Engineer: A tryptophan sits in a loop near the C-terminus of our target, a DUF3572 domain-containing protein from Hyphomicrobiales. The binder is a nanobody, and both chains are numbered sequentially.

Target: MTPEAAETLALEAISFIAGDEDLVAGLFDQTGMGVDELRDALGNADTVGQTLAGVLDYLLMNDEWVLNFAEQVNIAPEKVLSARVALPGGQHWGSI

Starting binder: EVQLVESGGGLVQPGGSLRLSCAASGYAIRNRDMGWYRQAPGKGREFVAAIEIGGSIEYADSVKGRFTISRDNSKNTVYLQMNSLRAEDTAVYYCAAPGPFNPGNLYWGQGTQVTVSS

Computed backbone of the complex, before any changes:
Amino acid sequence: MTPEAAETLALEAISFIAGDEDLVAGLFDQTGMGVDELRDALGNADTVGQTLAGVLDYLLMNDEWVLNFAEQVNIAPEKVLSARVALPGGQHWGSI
Amino acid sequence: EVQLVESGGGLVQPGGSLRLSCAASGYAIRNRDMGWYRQAPGKGREFVAAIEIGGSIEYADSVKGRFTISRDNSKNTVYLQMNSLRAEDTAVYYCAAPGPFNPGNLYWGQGTQVTVSS
Repeated sequence: MTPEAAETLALEAISFIAGDEDLVAGLFDQTGMGVDELRDALGNADTVGQTLAGVLDYLLMNDEWVLNFAEQVNIAPEKVLSARVALPGGQHWGSI
Repeated sequence: EVQLVESGGGLVQPGGSLRLSCAASGYAIRNRDMGWYRQAPGKGREFVAAIEIGGSIEYADSVKGRFTISRDNSKNTVYLQMNSLRAEDTAVYYCAAPGPFNPGNLYWGQGTQVTVSS
């Protein structure tokens, strides 16, 4: 999957999450971010890629959410993970 | 609610083996990086092993060739097979899983004690 296709899918994932009050609440609870913090991060070229990756990481925490999203946007569910892999960021494993 | 529960620790002689398990709930491990850390008394937490989303595996130099990380997606469980154990491997072993948005923000288990002693 190209990075551009992955970014598009992550933006669609934001729309999917925004359509479900429980998913929206969970996203903000897990991250400590509000709507304004998310909007600012998406509008910043230095952080947008990592922010889109974080949205997919949230969705990927639950297999049922992944299946429901994939059905909504008419893609194979494994494409969600493929999109995450194409985006920047990830855990830096090392000394804490 | 994300929960990580480690098990399989115990007392073992030098050169022995143990297999640690980390059972996850509220967190689908098939699509996520997963890792193991350890903490010896009076020291900070030290990286041991990780299995990444793309299937890449990383080991600390001190455990390469002796430890093997793996996962069973059907049981939502990560394993650490520890062979050729040494006294310096004595520690509490923690399973770790990254939260969204903050790569340094890890969910942690409660830990399992591994003691390597004659």

How do they meet?

Analyst: All structures and binding outcomes here are computed, not measured. That tryptophan, the target's Trp93, lies against binder residues including Asp33, Tyr37 and Phe47. The binder's CDR1 runs along target Leu60 to Asp63, while CDR3 sets Phe101 into a largely nonpolar patch. Each step is compared with the parent, the best design so far.

Engineer: Does swapping the binder's aspartate 33 to phenylalanine strengthen binding?

Analyst: No, predicted binding weakens sharply. Asp33, in CDR1, rests against target Trp93, and the variant has no reliable pose. A second ring may crowd that space.

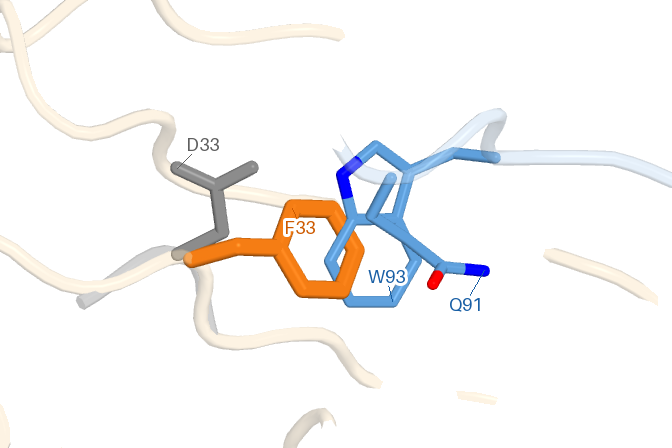
Aspartate 33 to phenylalanine, overlaid on the parent's pose near target Gln91 and Trp93, with the old side chain gray, the new one orange and target residues blue. Only one of the repeated predictions is pictured each time, with dashes for its possible hydrogen bonds; a bond that most other predictions lack is treated as absent in the text.

Engineer: Is the arginine 32 to histidine version a better binder?

Analyst: Yes, far better in the predictions, and it becomes the parent. This CDR1 residue gives up a salt bridge to target Asp57 but still touches Asp57 and Leu60, adds Met61 and hydrogen-bonds to Leu60's backbone. Binder Asn31 also bonds to that backbone, and Phe101 reaches target Leu38. The compact ring probably lets the loop sit more snugly.

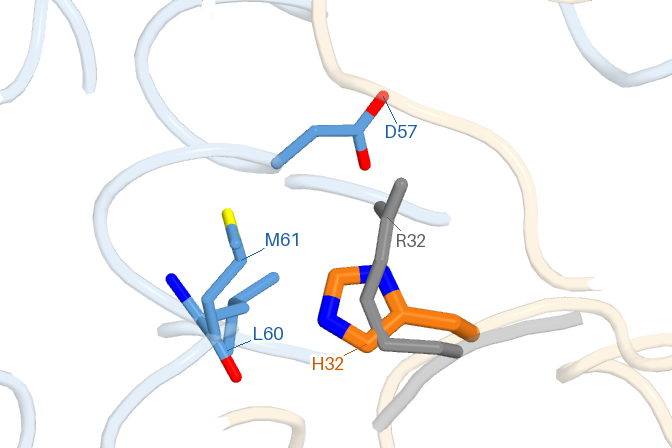
Arginine 32 to histidine, with target Asp57, Leu60 and Met61.

Engineer: Does tyrosine 27 to threonine make it better or worse?

Analyst: Much worse, as modelled. Tyr27 in CDR1 leans on target Met61, and with threonine the complex becomes uncertain. The short side chain may fail to cover the methionine or support the loop.

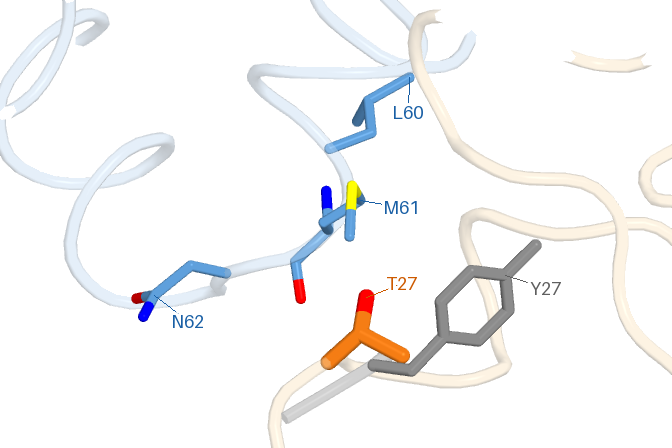
Tyrosine 27 to threonine, overlaid on the parent's pose by target Leu60, Met61 and Asn62.

Engineer: Do glycine 26 to arginine and isoleucine 53 to asparagine together tighten binding?

Analyst: No, computed binding falls steeply, with no dependable pose. Gly26 in CDR1 only grazes target Met61, while Ile53 in CDR2 meets target Leu81. A polar amide may suit that leucine poorly, but either swap could be responsible.

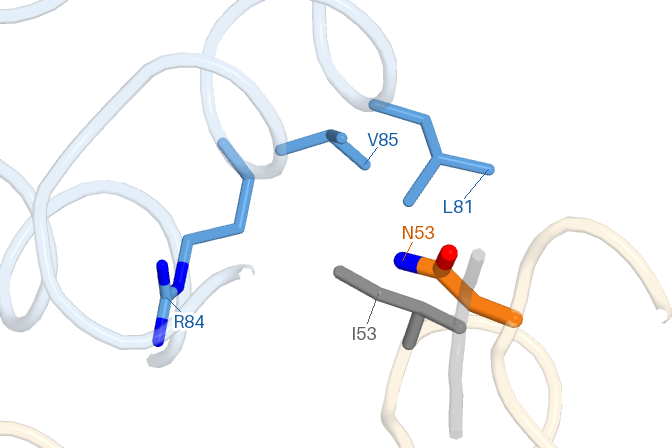
Isoleucine 53 to asparagine, near target Leu81, Arg84 and Val85.

Engineer: Is the proline 98 to lysine version an improvement?

Analyst: No, it is predicted to be a far poorer binder. Pro98 in CDR3 lies against target Gln91 and Trp93. Lysine keeps the Trp93 contact and hydrogen-bonds to Gln91's backbone, so contacts hardly explain the drop. Perhaps the loop needs proline's rigidity.

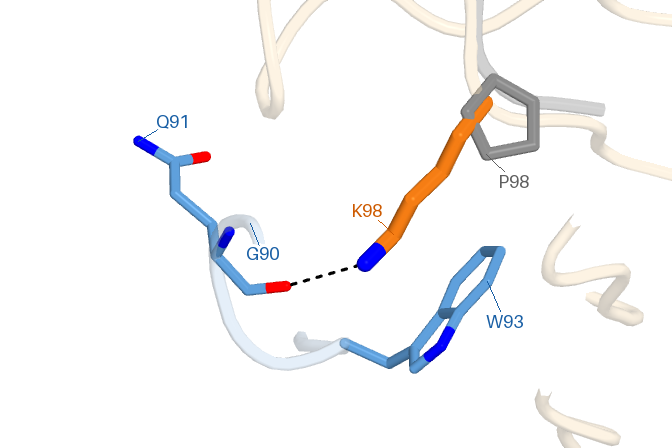
Proline 98 to lysine, with target Gly90, Gln91 and Trp93.

Engineer: Do arginine 30 to tyrosine and phenylalanine 101 to isoleucine help or hurt?

Analyst: They hurt expected binding badly, leaving no trustworthy pose. In the parent, Arg30 of CDR1 forms a salt bridge with target Asp63, and Phe101 nestles among target Leu27, Thr31, Met33, Leu38, Thr51, Gly54 and Val55. Losing the charge, the ring or both could matter.

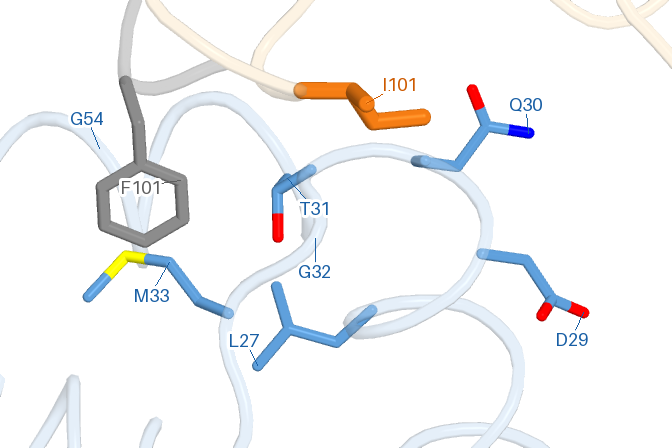
Phenylalanine 101 to isoleucine, overlaid on the parent's pose among target residues including Leu27, Thr31, Met33 and Gly54.

Engineer: Does glycine 104 to valine give stronger binding?

Analyst: No, much weaker binding is predicted. Gly104 in CDR3 makes a backbone hydrogen bond to target Gln91. Valine holds no lasting contact, and neighboring Pro103 leaves target Gly90. The turn may need a backbone shape that glycine adopts more easily.

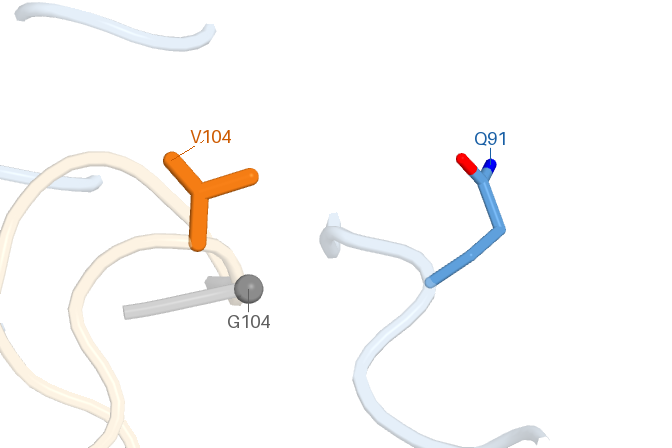
Glycine 104 to valine, near target Gln91.

Engineer: Is the asparagine 31 to glutamine version better than the parent?

Analyst: No, it is far poorer in the model. Asn31 in CDR1 touches target Leu60 and hydrogen-bonds to its backbone, whereas glutamine yields no credible pose. The amide is the same, so the extra length is the likely problem.

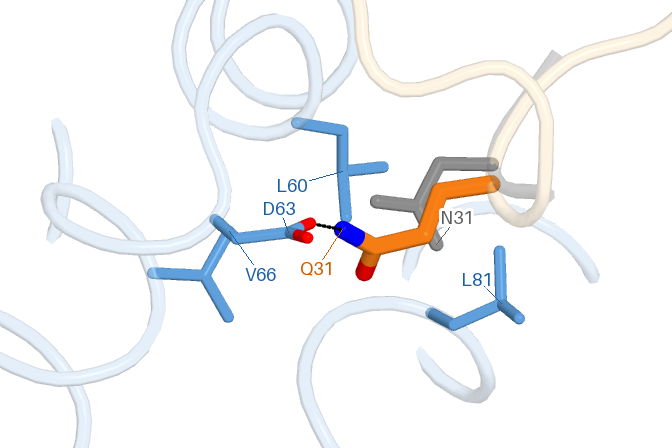
Asparagine 31 to glutamine, with target Leu60, Asp63, Val66 and Leu81.

Engineer: Which way does proline 100 to tryptophan move it?

Analyst: Toward far worse predicted binding. Pro100 in CDR3 fits among target Thr31, Asp57, Tyr58 and Met61, and the variant cannot be placed with confidence. The indole is probably too bulky for that hollow.

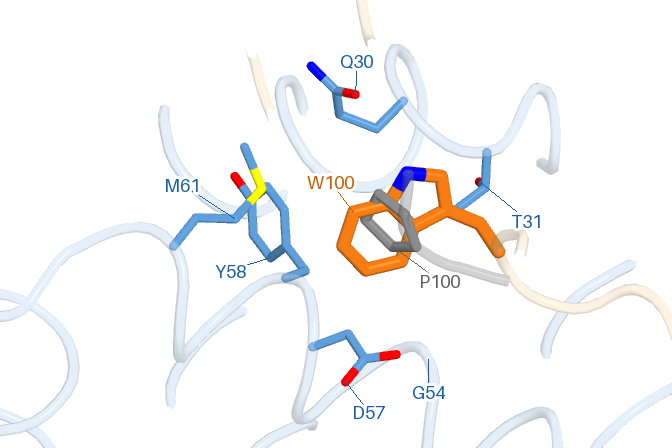
Proline 100 to tryptophan, among target residues including Thr31, Asp57, Tyr58 and Met61.

Engineer: Does alanine 28 to lysine strengthen binding?

Analyst: No, modelled binding weakens. This CDR1 position keeps its backbone hydrogen bond to target Met61, and lysine adds contact with Met61, Asn62 and Asp63, including a salt bridge to the aspartate. Binder Pro103 loses target Gly90, but the contacts do not clearly account for the decline.

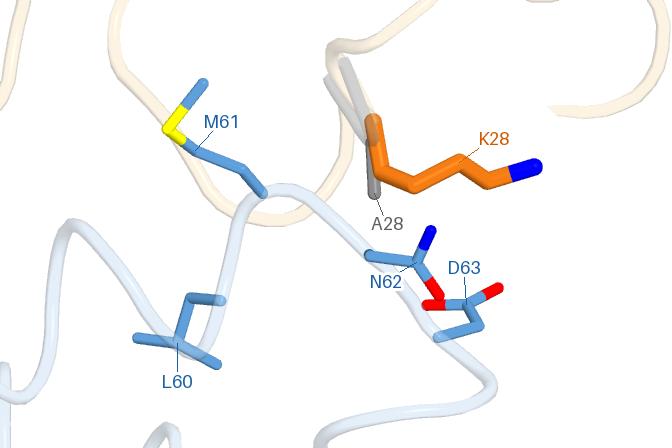
Alanine 28 to lysine, with target Leu60, Met61, Asn62 and Asp63.

Engineer: Is a version with tyrosine 27 to phenylalanine and phenylalanine 101 to leucine the better binder?

Analyst: No, it is expected to be much poorer, and its pose is unresolved. Both swaps look mild, yet one strips the hydroxyl from the ring beside target Met61 and the other removes the ring from the patch around target Leu27 and Met33. Their effects cannot be separated.

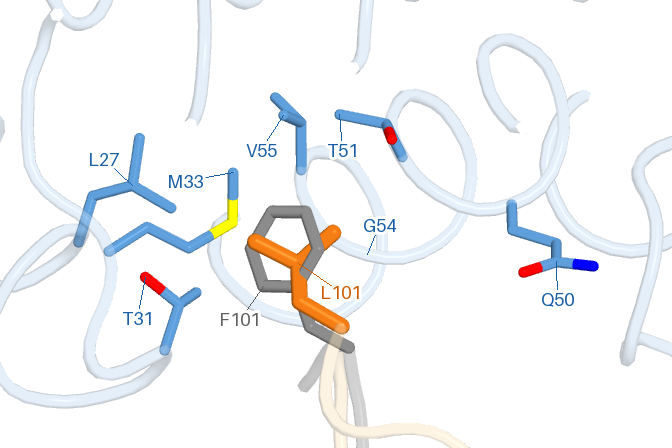
Phenylalanine 101 to leucine, among target residues including Leu27, Thr31, Met33 and Val55.

Engineer: Is arginine 30 to tryptophan a gain or a loss?

Analyst: A large predicted loss, without a reliable pose. Tryptophan cannot replace the salt bridge to target Asp63. This swap stands alone and agrees with the earlier tyrosine variant, suggesting that the positive charge matters here.

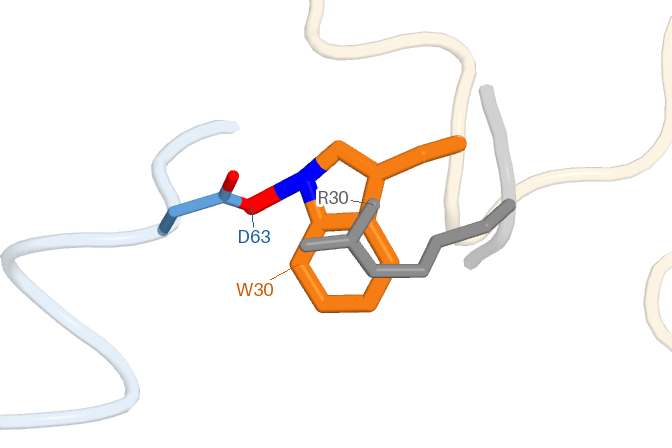
Arginine 30 to tryptophan, near target Asp63.

Engineer: Do isoleucine 53 to valine and glycine 99 to isoleucine bring stronger binding?

Analyst: Yes, computed binding strengthens, and both carry forward. Val53 still meets target Leu81. In CDR3, Gly99 has no stable contact, but Ile99 rests on target Thr31. Binder Asn102 gains a hydrogen bond to Thr31's backbone, and Tyr107 shifts its bond to the backbone of target Gln30. The contacts with target Leu38 and Gly90 disappear. CDR3 may be better seated, though neither swap can be credited alone.

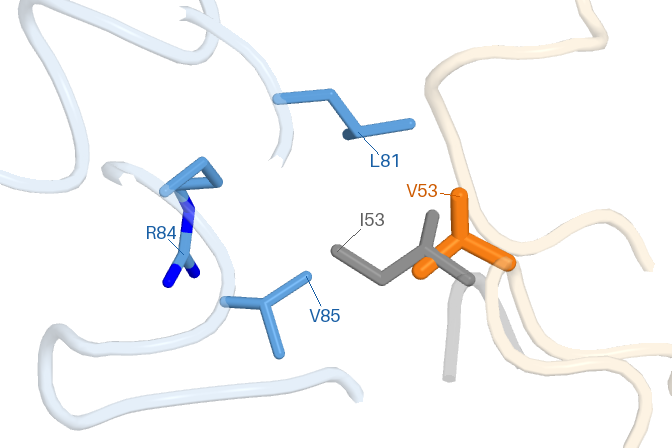
Isoleucine 53 to valine, near target Leu81, Arg84 and Val85.

Engineer: Is the version with alanine 28 to leucine and asparagine 31 to tyrosine better?

Analyst: No, it is far poorer by prediction. Leu28 touches target Met61, Asn62 and Asp63 but loses the backbone bond to Met61. Tyr31 lies on target Leu60 and Leu81, without asparagine's hydrogen bonds to Leu60 and Asp63. Binder His32 also leaves Met61, and Ile99 and Pro100 leave target Thr31. Together, the larger side chains seem to disturb both loops.

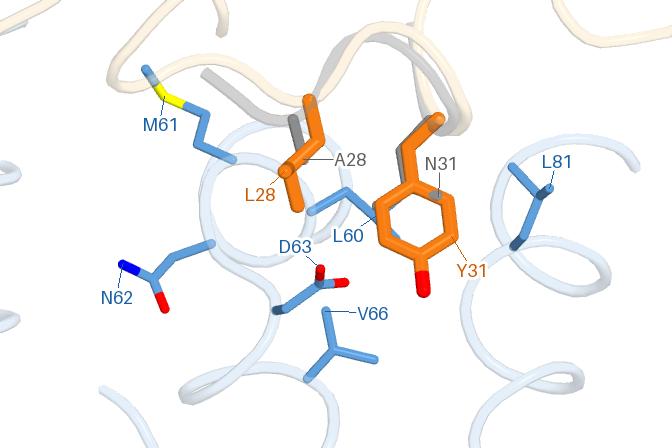
Alanine 28 to leucine and asparagine 31 to tyrosine, with target residues including Leu60, Met61, Asp63 and Leu81.

Engineer: Does leucine 106 to phenylalanine make a better or a worse binder?

Analyst: A better one, as modelled, and it becomes the parent. This CDR3 residue keeps target Gln91 and Trp93 and now reaches Ile96. Framework Phe47 gains a backbone hydrogen bond to target Ser95, although Pro98 loses Trp93. The broader ring plausibly covers more of the target's loop.

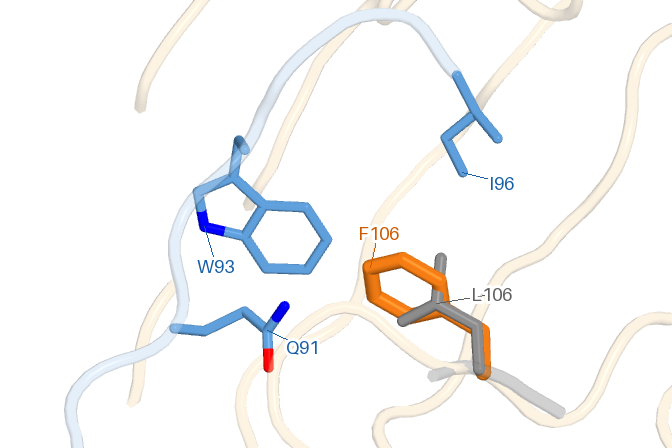
Leucine 106 to phenylalanine, with target Gln91, Trp93 and Ile96.

Engineer: Does tyrosine 107 to tryptophan strengthen binding?

Analyst: No, predicted binding roughly matches the parent's, so tyrosine stays. Both rings touch target Gln30 and Met61 from CDR3. Tryptophan drops the hydrogen bond to Gln30's backbone, which may matter little or be offset by the larger surface.

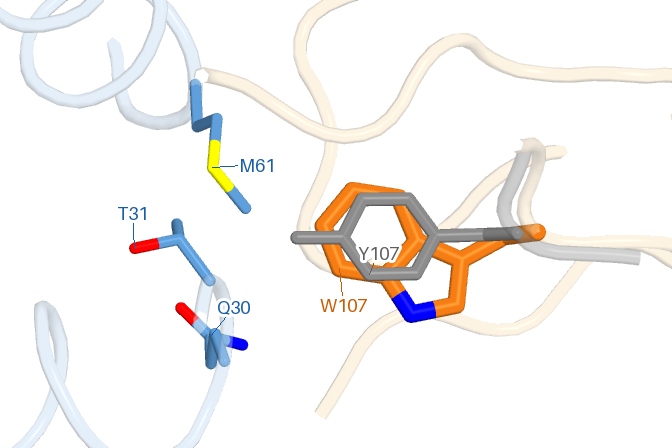
Tyrosine 107 to tryptophan, with target Gln30, Thr31 and Met61.

Engineer: Which design comes out best overall?

Analyst: The one carrying arginine 32 to histidine, isoleucine 53 to valine, glycine 99 to isoleucine and leucine 106 to phenylalanine. It is predicted to bind far better than the start, with a confidently modelled interface.

Final binder: EVQLVESGGGLVQPGGSLRLSCAASGYAIRNHDMGWYRQAPGKGREFVAAIEVGGSIEYADSVKGRFTISRDNSKNTVYLQMNSLRAEDTAVYYCAAPIPFNPGNFYWGQGTQVTVSS

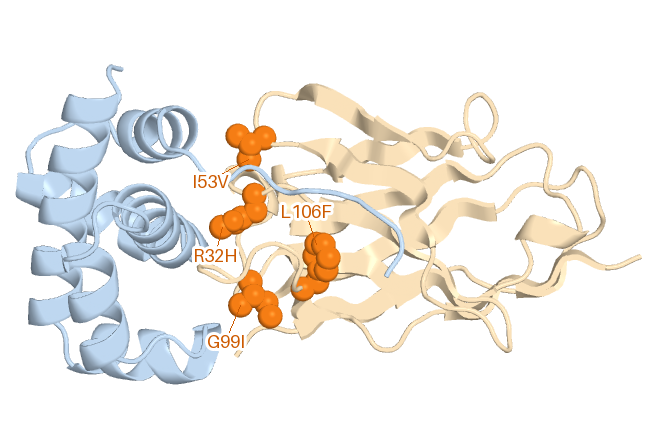
The whole final complex, with the target pale blue, the binder pale orange and side chains that differ from the start as orange spheres.

Engineer: What does this target want from a binder?

Analyst: Around the target's Trp93 and Ile96, the predictions favor a small Asp33 alongside aromatic Tyr37, Phe47, Phe106 and Trp108. Along target Leu60 to Asp63, they favor Tyr27, a small Ala28, a positive Arg30, and compact hydrogen bonders in Asn31 and His32. On the target's nonpolar helical surfaces, they favor Pro100 and Phe101, with Val53 and Ile99 supported as a pair. They also favor keeping Pro98 and Gly104, probably for CDR3's shape, while position 107 accepts tyrosine or tryptophan. They argue against added bulk at binder positions 28, 31, 33 and 100, and against trading Arg30's charge for a ring.